Researcher: What is the target, and where does the binder sit on it?

Modeller: It is the large ribosomal subunit protein bL21 from a Planctomycetota bacterium. The site is a largely hydrophobic patch of strands and loops with some polar side chains, covered by the second and third helices of an 81-residue minibinder. All structures and changes in binding here are predictions, not measurements.

Researcher: The target sequence is: MYAVVVDGNKQFVVKAGDVVELDLRHLEPESKLELDRVLLLSNDGKVTIGQPVVAGAKVLATLLEITSEKTRIMKYRRRKNYIRRKGHRQYFSKVRIDEIVVPVA

The starting binder is: GILEVIEELAEDGSPEMLEHFFAAAEVAILELEEKLEKAKEEGSEEEVKKVEKEVERDIRKIGRYIEKFYEKYEAKAAAAQ

Computed backbone of the complex, before any changes:
Amino acid sequence: MYAVVVDGNKQFVVKAGDVVELDLRHLEPESKLELDRVLLLSNDGKVTIGQPVVAGAKVLATLLEITSEKTRIMKYRRRKNYIRRKGHRQYFSKVRIDEIVVPVA
Amino acid sequence: GILEVIEELAEDGSPEMLEHFFAAAEVAILELEEKLEKAKEEGSEEEVKKVEKEVERDIRKIGRYIEKFYEKYEAKAAAAQ
């Protein structure tokens, strides 16, 4: 069984036990969270497509840690047509998927 | 293929196409799952990993088309008010 969930502007294909990096949340490790924007579910050949979300479906997760990644941002200065590179650190909330809750028929 | 049909329907977002869009999305998901199952039965470990990655990417794309269809659908509903 898996679900497609939305967090921010990204879609994630998740199943119980997965570890994924989501948009940063200001939560302490071991905090519980719910992802309630489920676009579709698939369980043992049964597919449920959201409109746009599957009503009553949610994904339960636990915050593990804050992670970061350094990226370089291209910044234009219109005058002189040059590119200015700048170091930038992106932060993410690393979570473990605990359970996919399906709606009761 | 079926993904191109889903993309075209999502870009249009016509209310009369709602049932067709979600039926196509369901079929696409089932076909992708079958593709993965066949790879698991017949493929090497490397082939399975490759197919898993491709299937996951395509499933995420279908998710994006669900969102896009609904955005277009709601925009048309709002314009009709």

How do they meet?

Modeller: Binder helix 2 lies over target Tyr2, Leu40, Ser42, Val47 and Ile49. Helix 3 runs from target Val13 and Gln11 past Leu39 to Gln51 and Pro52.

Researcher: With that design as the current lead, what does E26D+E33D+R64Q do?

Modeller: Predicted affinity falls sharply, and the variant cannot be placed reliably. In the lead, binder Glu26 rests on target Val47, Glu33 hydrogen-bonds to target Tyr2 and Ser42, and Arg64 touches target Gln11. Aspartate may be too short for those bonds, but no replacement is isolated here.

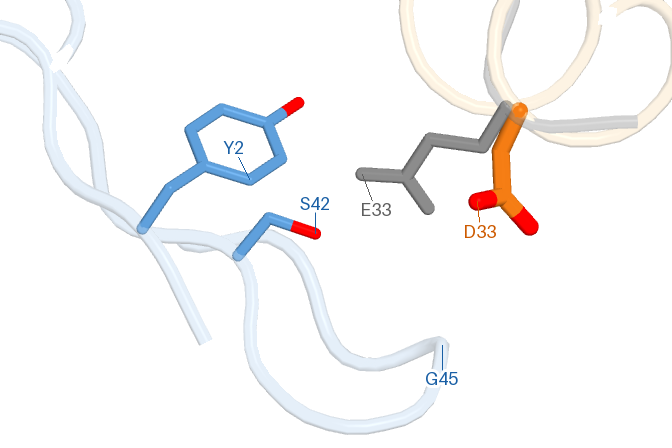
E33D on the earlier pose near target Tyr2, Ser42 and Gly45, with the old side chain gray, the new one orange and target residues blue. In every panel, a dashed line is a polar contact in that particular model; the description keeps to bonds found in a majority of the models.

Researcher: What about F22W+E67Q?

Modeller: Computed binding is about the same, so the lead stays. In helix 2, Trp22 keeps phenylalanine's contact with target Ile49 but loses Gln51. In helix 3, Gln67 still meets target Gln11 and Leu39, trading a salt bridge with Arg37 for packing against Val6. That salt bridge seems dispensable.

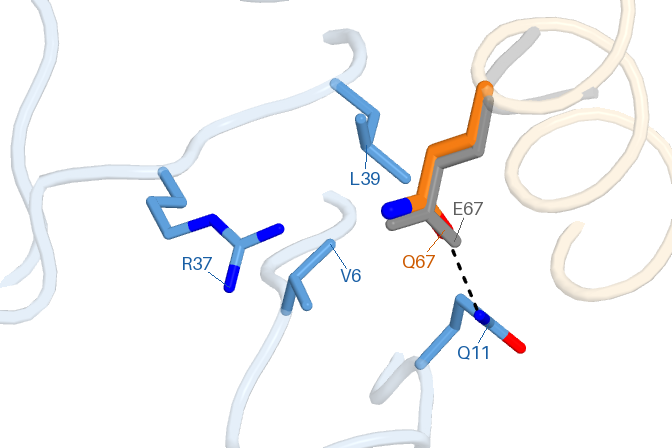
E67Q beside target Val6, Gln11, Arg37 and Leu39.

Researcher: And E26K+L30T+E33K?

Modeller: The predicted effect is strongly negative, with no dependable pose. Binder Leu30 normally covers target Gly45 and Val47. Making it smaller and more polar while reversing both neighbouring charges could disrupt this face of helix 2, including Glu33's hydrogen bonds.

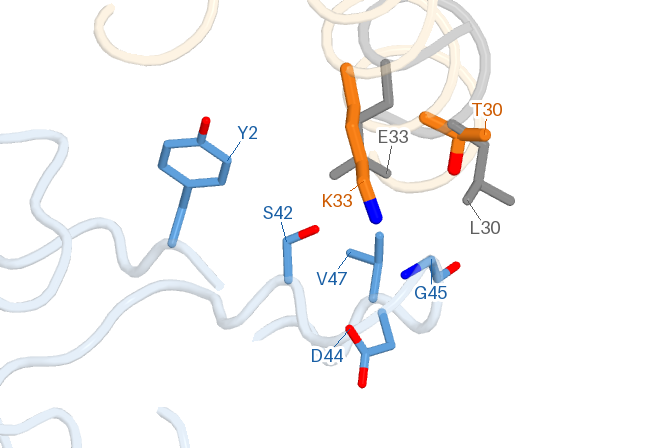
E33K and L30T with target Tyr2, Ser42, Gly45 and Val47.

Researcher: What does E33L do alone?

Modeller: Predicted affinity decreases greatly, and the binder's placement becomes uncertain. A leucine side chain cannot accept hydrogen bonds from the hydroxyls of target Tyr2 and Ser42, which suggests that glutamate provides a polar anchor there.

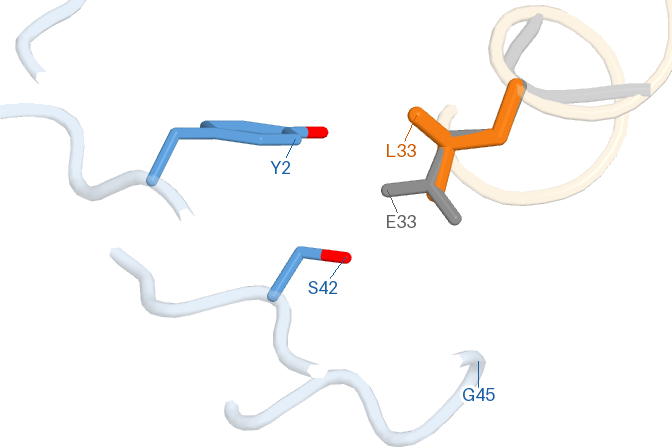
E33L on the earlier pose, beside target Tyr2, Ser42 and Gly45.

Researcher: How does A25M fare?

Modeller: Computed binding goes down steeply, leaving no trustworthy pose. Ala25 in binder helix 2 only grazes target Ile49. Such light contact need not mean spare room, and methionine is probably too bulky.

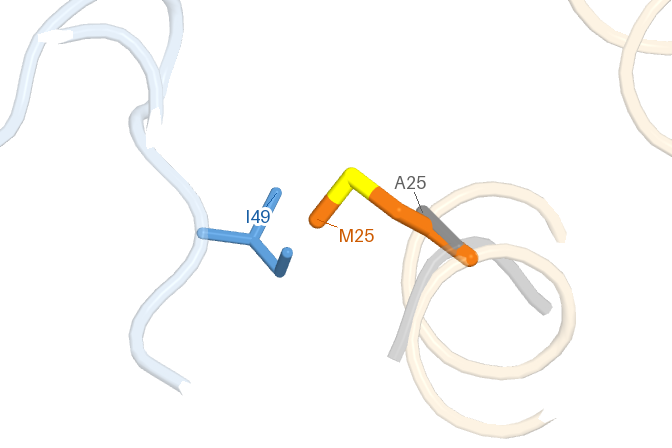
A25M on the earlier pose, next to target Ile49.

Researcher: What happens with R64M?

Modeller: Predicted affinity is essentially unchanged, and the replacement is not kept. Binder Arg64 lies against target Gln11, whereas methionine only brushes it. Neither that packing nor the charge appears to matter much.

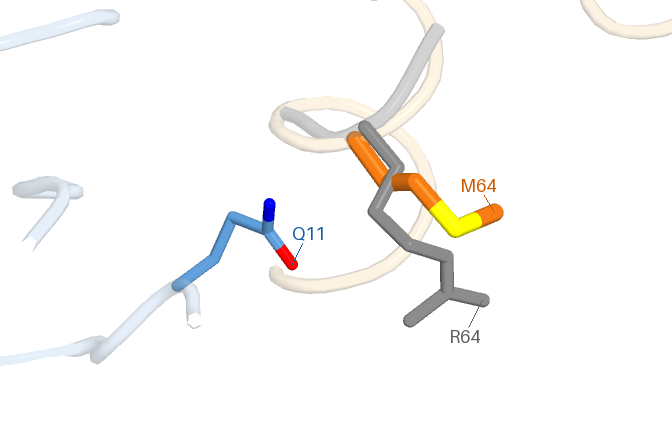
R64M next to target Gln11.

Researcher: And G63L?

Modeller: The modelled interface deteriorates severely, and no reliable arrangement emerges. Gly63 in binder helix 3 just reaches target Val4 and Leu39. Having no side chain probably lets the helix lie close to the strands, where leucine would wedge them apart.

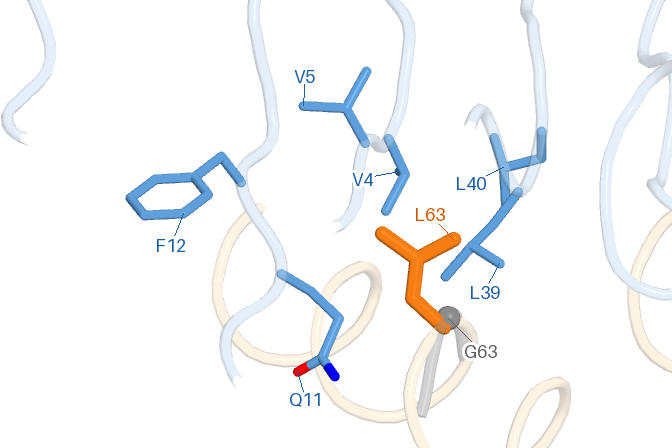
G63L on the earlier pose, among target Val4, Gln11, Leu39 and Leu40.

Researcher: What comes of F22L+E67R?

Modeller: Predicted affinity rises, and this variant becomes the current lead. Leu22 preserves the packing against target Ile49 and Gln51. Arg67 lies along target Val6 and Leu39, giving up glutamate's hydrogen bond to Gln11 and its salt bridge, and bringing a like charge near target Arg37.

Binder Arg60 and Arg64 gain backbone hydrogen bonds with target Gln11, and Arg60 now touches Val13. Meanwhile binder Ile59, Arg64 and Ile66 lose packing against target Val13, Gln11 and Pro52, respectively. The new contacts may outweigh the losses, but neither replacement can take sole credit.

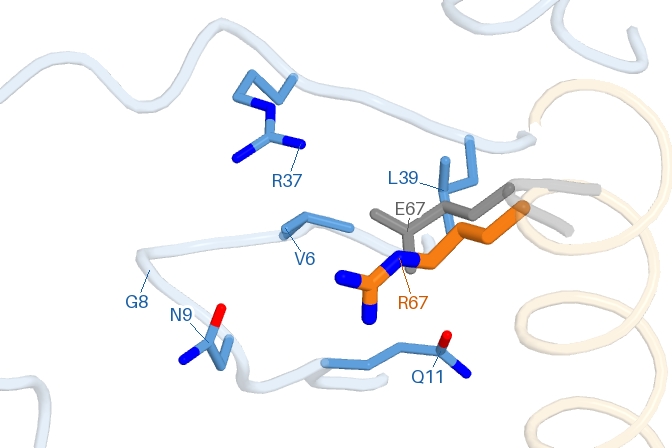
E67R with target Val6, Gln11, Arg37 and Leu39.

Researcher: How does I29Y+E33D+Y70F compare with that?

Modeller: Predicted affinity falls a long way, with no credible pose. In the lead, Ile29 sits on target Leu40 and Val47, and Tyr70 on target Gln51 and Pro52. Tyrosine could crowd position 29, and Phe70 lacks a hydroxyl. Shortening Glu33 again may also break its hydrogen bonds, though these effects cannot be separated.

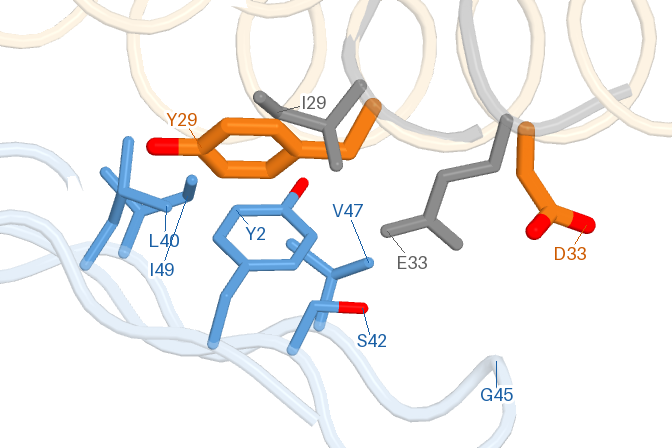
I29Y and E33D on the earlier pose, with target Tyr2, Leu40, Ser42 and Val47.

Researcher: What does R60M do?

Modeller: The modelled interface improves, and Met60 joins the current lead. This helix 3 residue keeps the backbone hydrogen bond with target Gln11 and the contact with Val13, and adds packing against Gln11 and Phe12. A flexible nonpolar chain plausibly suits this strand better than a charged one. Binder Arg67 also no longer sits close to target Arg37.

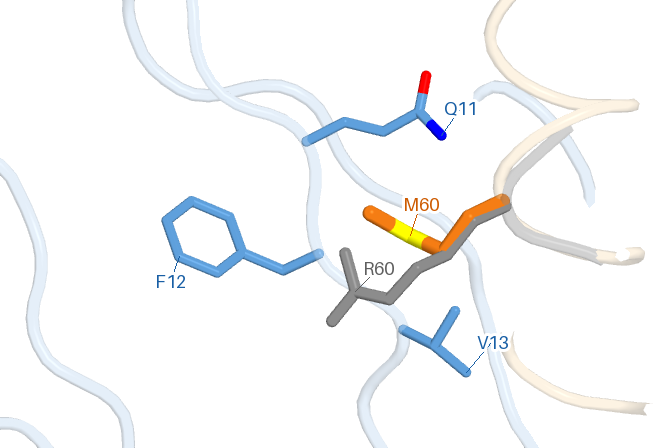
R60M along target Gln11, Phe12 and Val13.

Researcher: And I59V+G63T+E74R?

Modeller: Computed binding goes down by a large margin. Val59 scarcely reaches target Tyr2, which isoleucine packs against, and position 74 makes no lasting contact either way. Thr63 gains packing with target Val4 and Leu40 and a hydrogen bond to Gln11, while binder Arg67 and Tyr70 also gain hydrogen bonds. Yet binder Ala25, Glu26 and Met60 lose target Ile49, Val47 and Phe12, respectively. As with G63L, a side chain at 63 may disturb the binder's seating, though here it is not isolated.

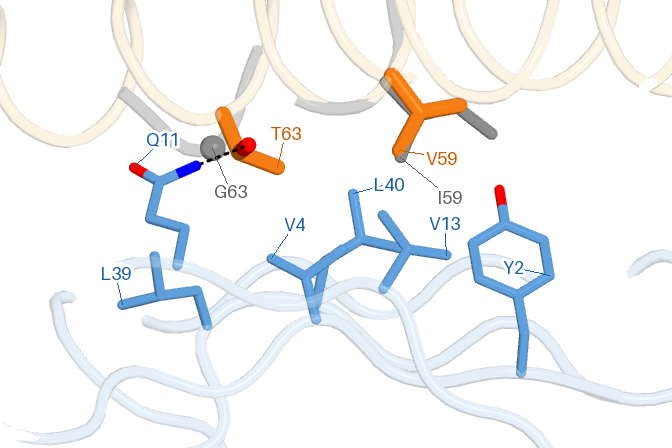
G63T and I59V with target Tyr2, Val4, Gln11, Val13 and Leu40.

Researcher: What about E56R+R67A?

Modeller: The predicted effect is negative. Arg56, in helix 3, keeps glutamate's contact with target Val13 and adds a hydrogen bond to its backbone. However, Ala67 no longer reaches target Val6 and Leu39, and Met60 loses target Phe12. The lost packing probably costs more than the bond returns.

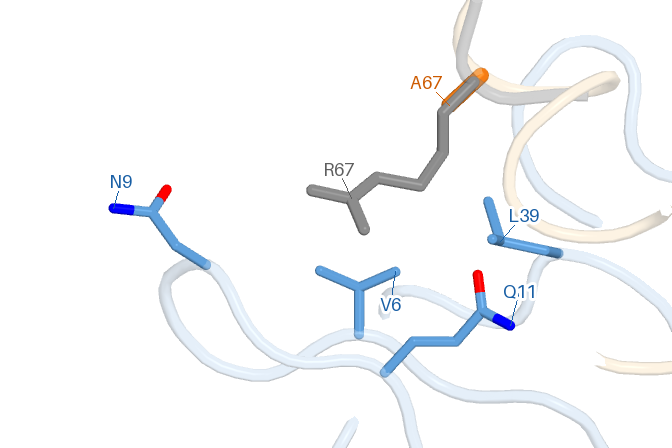
R67A with target Val6, Asn9, Gln11 and Leu39.

Researcher: How does I59L come out?

Modeller: Computed binding holds roughly level, so Ile59 stays. Leucine keeps target Tyr2 and adds Val13, while contact with target Ile49 passes from binder Ala25 to Ile29. Either isomer seems to fit.

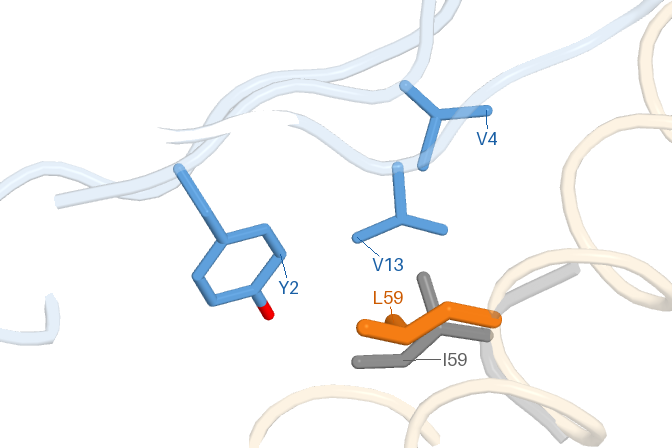
I59L beside target Tyr2, Val4 and Val13.

Researcher: And L18E+I29V+Y73M?

Modeller: Predicted affinity increases, and all three replacements enter the current lead. Val29 keeps target Val47 but lets go of Leu40, which binder Ile62 now contacts, and Ile66 regains target Pro52. Both before and after, position 18 in helix 2 only skims target Gln51, and position 73 in helix 3 has no persistent contact. The smaller valine might let helix 3 settle closer, but the contacts do not establish which replacement helps.

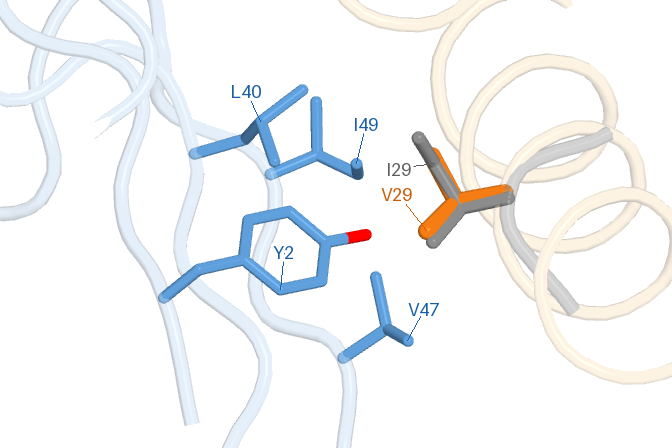
I29V among target Tyr2, Leu40, Val47 and Ile49.

Researcher: What happens with E26M+R67H?

Modeller: The modelled interface deteriorates. Met26 touches target Val47 as glutamate does, but His67 loses arginine's hold on target Val6 and Leu39. Binder Ile62 also leaves target Leu40, and Ile66 leaves Leu39. Together with the Ala67 variant, this suggests that position 67 needs reach, although both variants carry a second replacement.

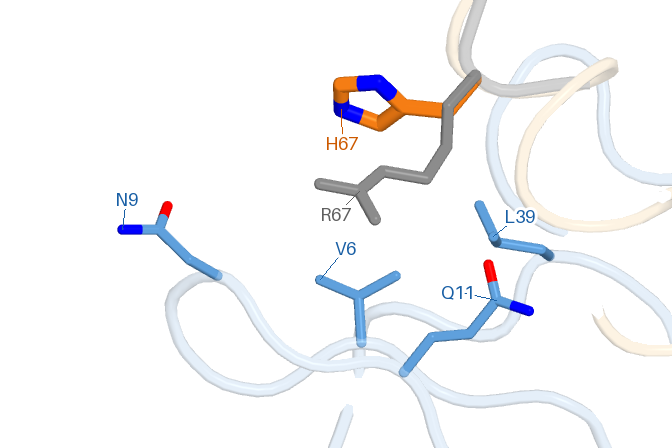
R67H with target Val6, Asn9, Gln11 and Leu39.

Researcher: What about V29I+Y70K?

Modeller: Predicted affinity falls heavily, and the binder adopts a different pose. Position 29 loses target Val47, and position 70 loses target Gln51 and Pro52. Since earlier leads accommodate Ile29, the likelier cause is removing the aromatic ring, a good partner for proline, but that is an inference.

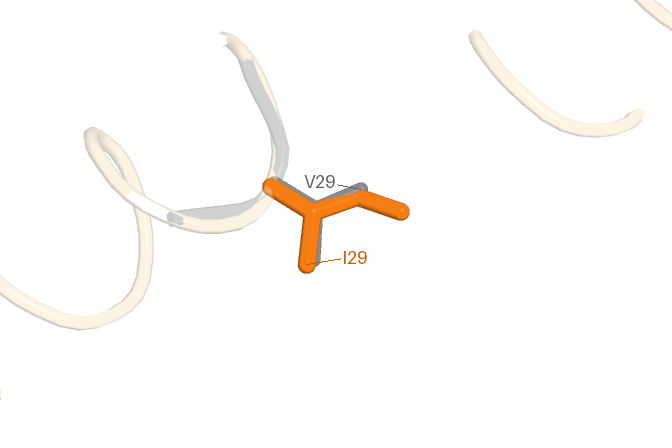
V29I, with the old binder laid onto the new pose.

Researcher: And I59W?

Modeller: Computed binding goes down. Where isoleucine contacts target Tyr2, tryptophan also spreads over Ala3, Val4, Val13, Leu40 and Ser42, and binder Val29 picks up Leu40. But binder Glu33 loses its hydrogen bond to target Tyr2, and Glu56 loses target Val13. The extra bulk seems to come at the polar anchor's expense.

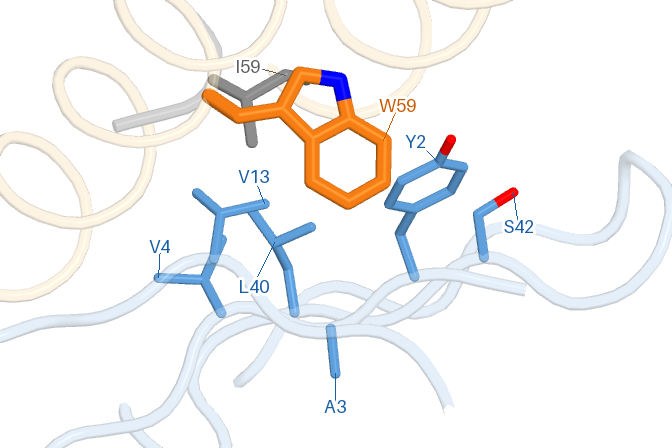
I59W among target Tyr2, Val4, Val13, Leu40 and Ser42.

Researcher: Which design is best overall?

Modeller: The one carrying L18E+F22L+I29V+R60M+E67R+Y73M. Its predicted affinity is far above the starting design's, and its interface is modelled with confidence.

Its sequence is: GILEVIEELAEDGSPEMEEHFLAAAEVAVLELEEKLEKAKEEGSEEEVKKVEKEVERDIMKIGRYIRKFYEKMEAKAAAAQ

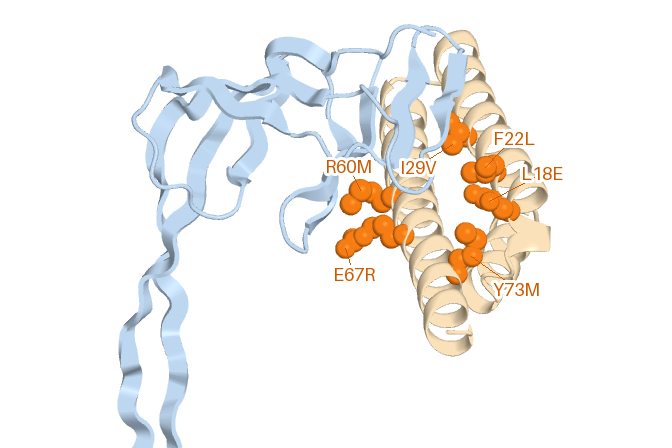
The whole final complex, with the target pale blue, the binder pale orange and side chains that differ from the start as orange spheres.

Researcher: So what does this target want from a binder?

Modeller: The predictions favor close nonpolar packing beside a polar anchor. On helix 2, that anchor is Glu33, bonded to target Tyr2 and Ser42. Modestly sized Leu22, Ala25, Val29 and Leu30, together with Glu26, cover target Val47 and Ile49.

On helix 3, they favor isoleucine or leucine at 59 against target Tyr2, methionine at 60 along target Gln11 to Val13, and glycine at 63. Ile62 and Ile66 cover target Leu40, a long side chain such as Arg67 reaches target Val6 and Leu39, and Tyr70 rests on target Gln51 and Pro52. Positions 60 and 64 also make backbone hydrogen bonds with target Gln11.

They disfavor replacing Glu33, enlarging Ala25 or Gly63, and putting tryptophan at 59. With less certainty, because those replacements come paired with others, they disfavor alanine or histidine at 67 and lysine at 70. Added contacts do not reliably raise predicted affinity when they displace existing ones.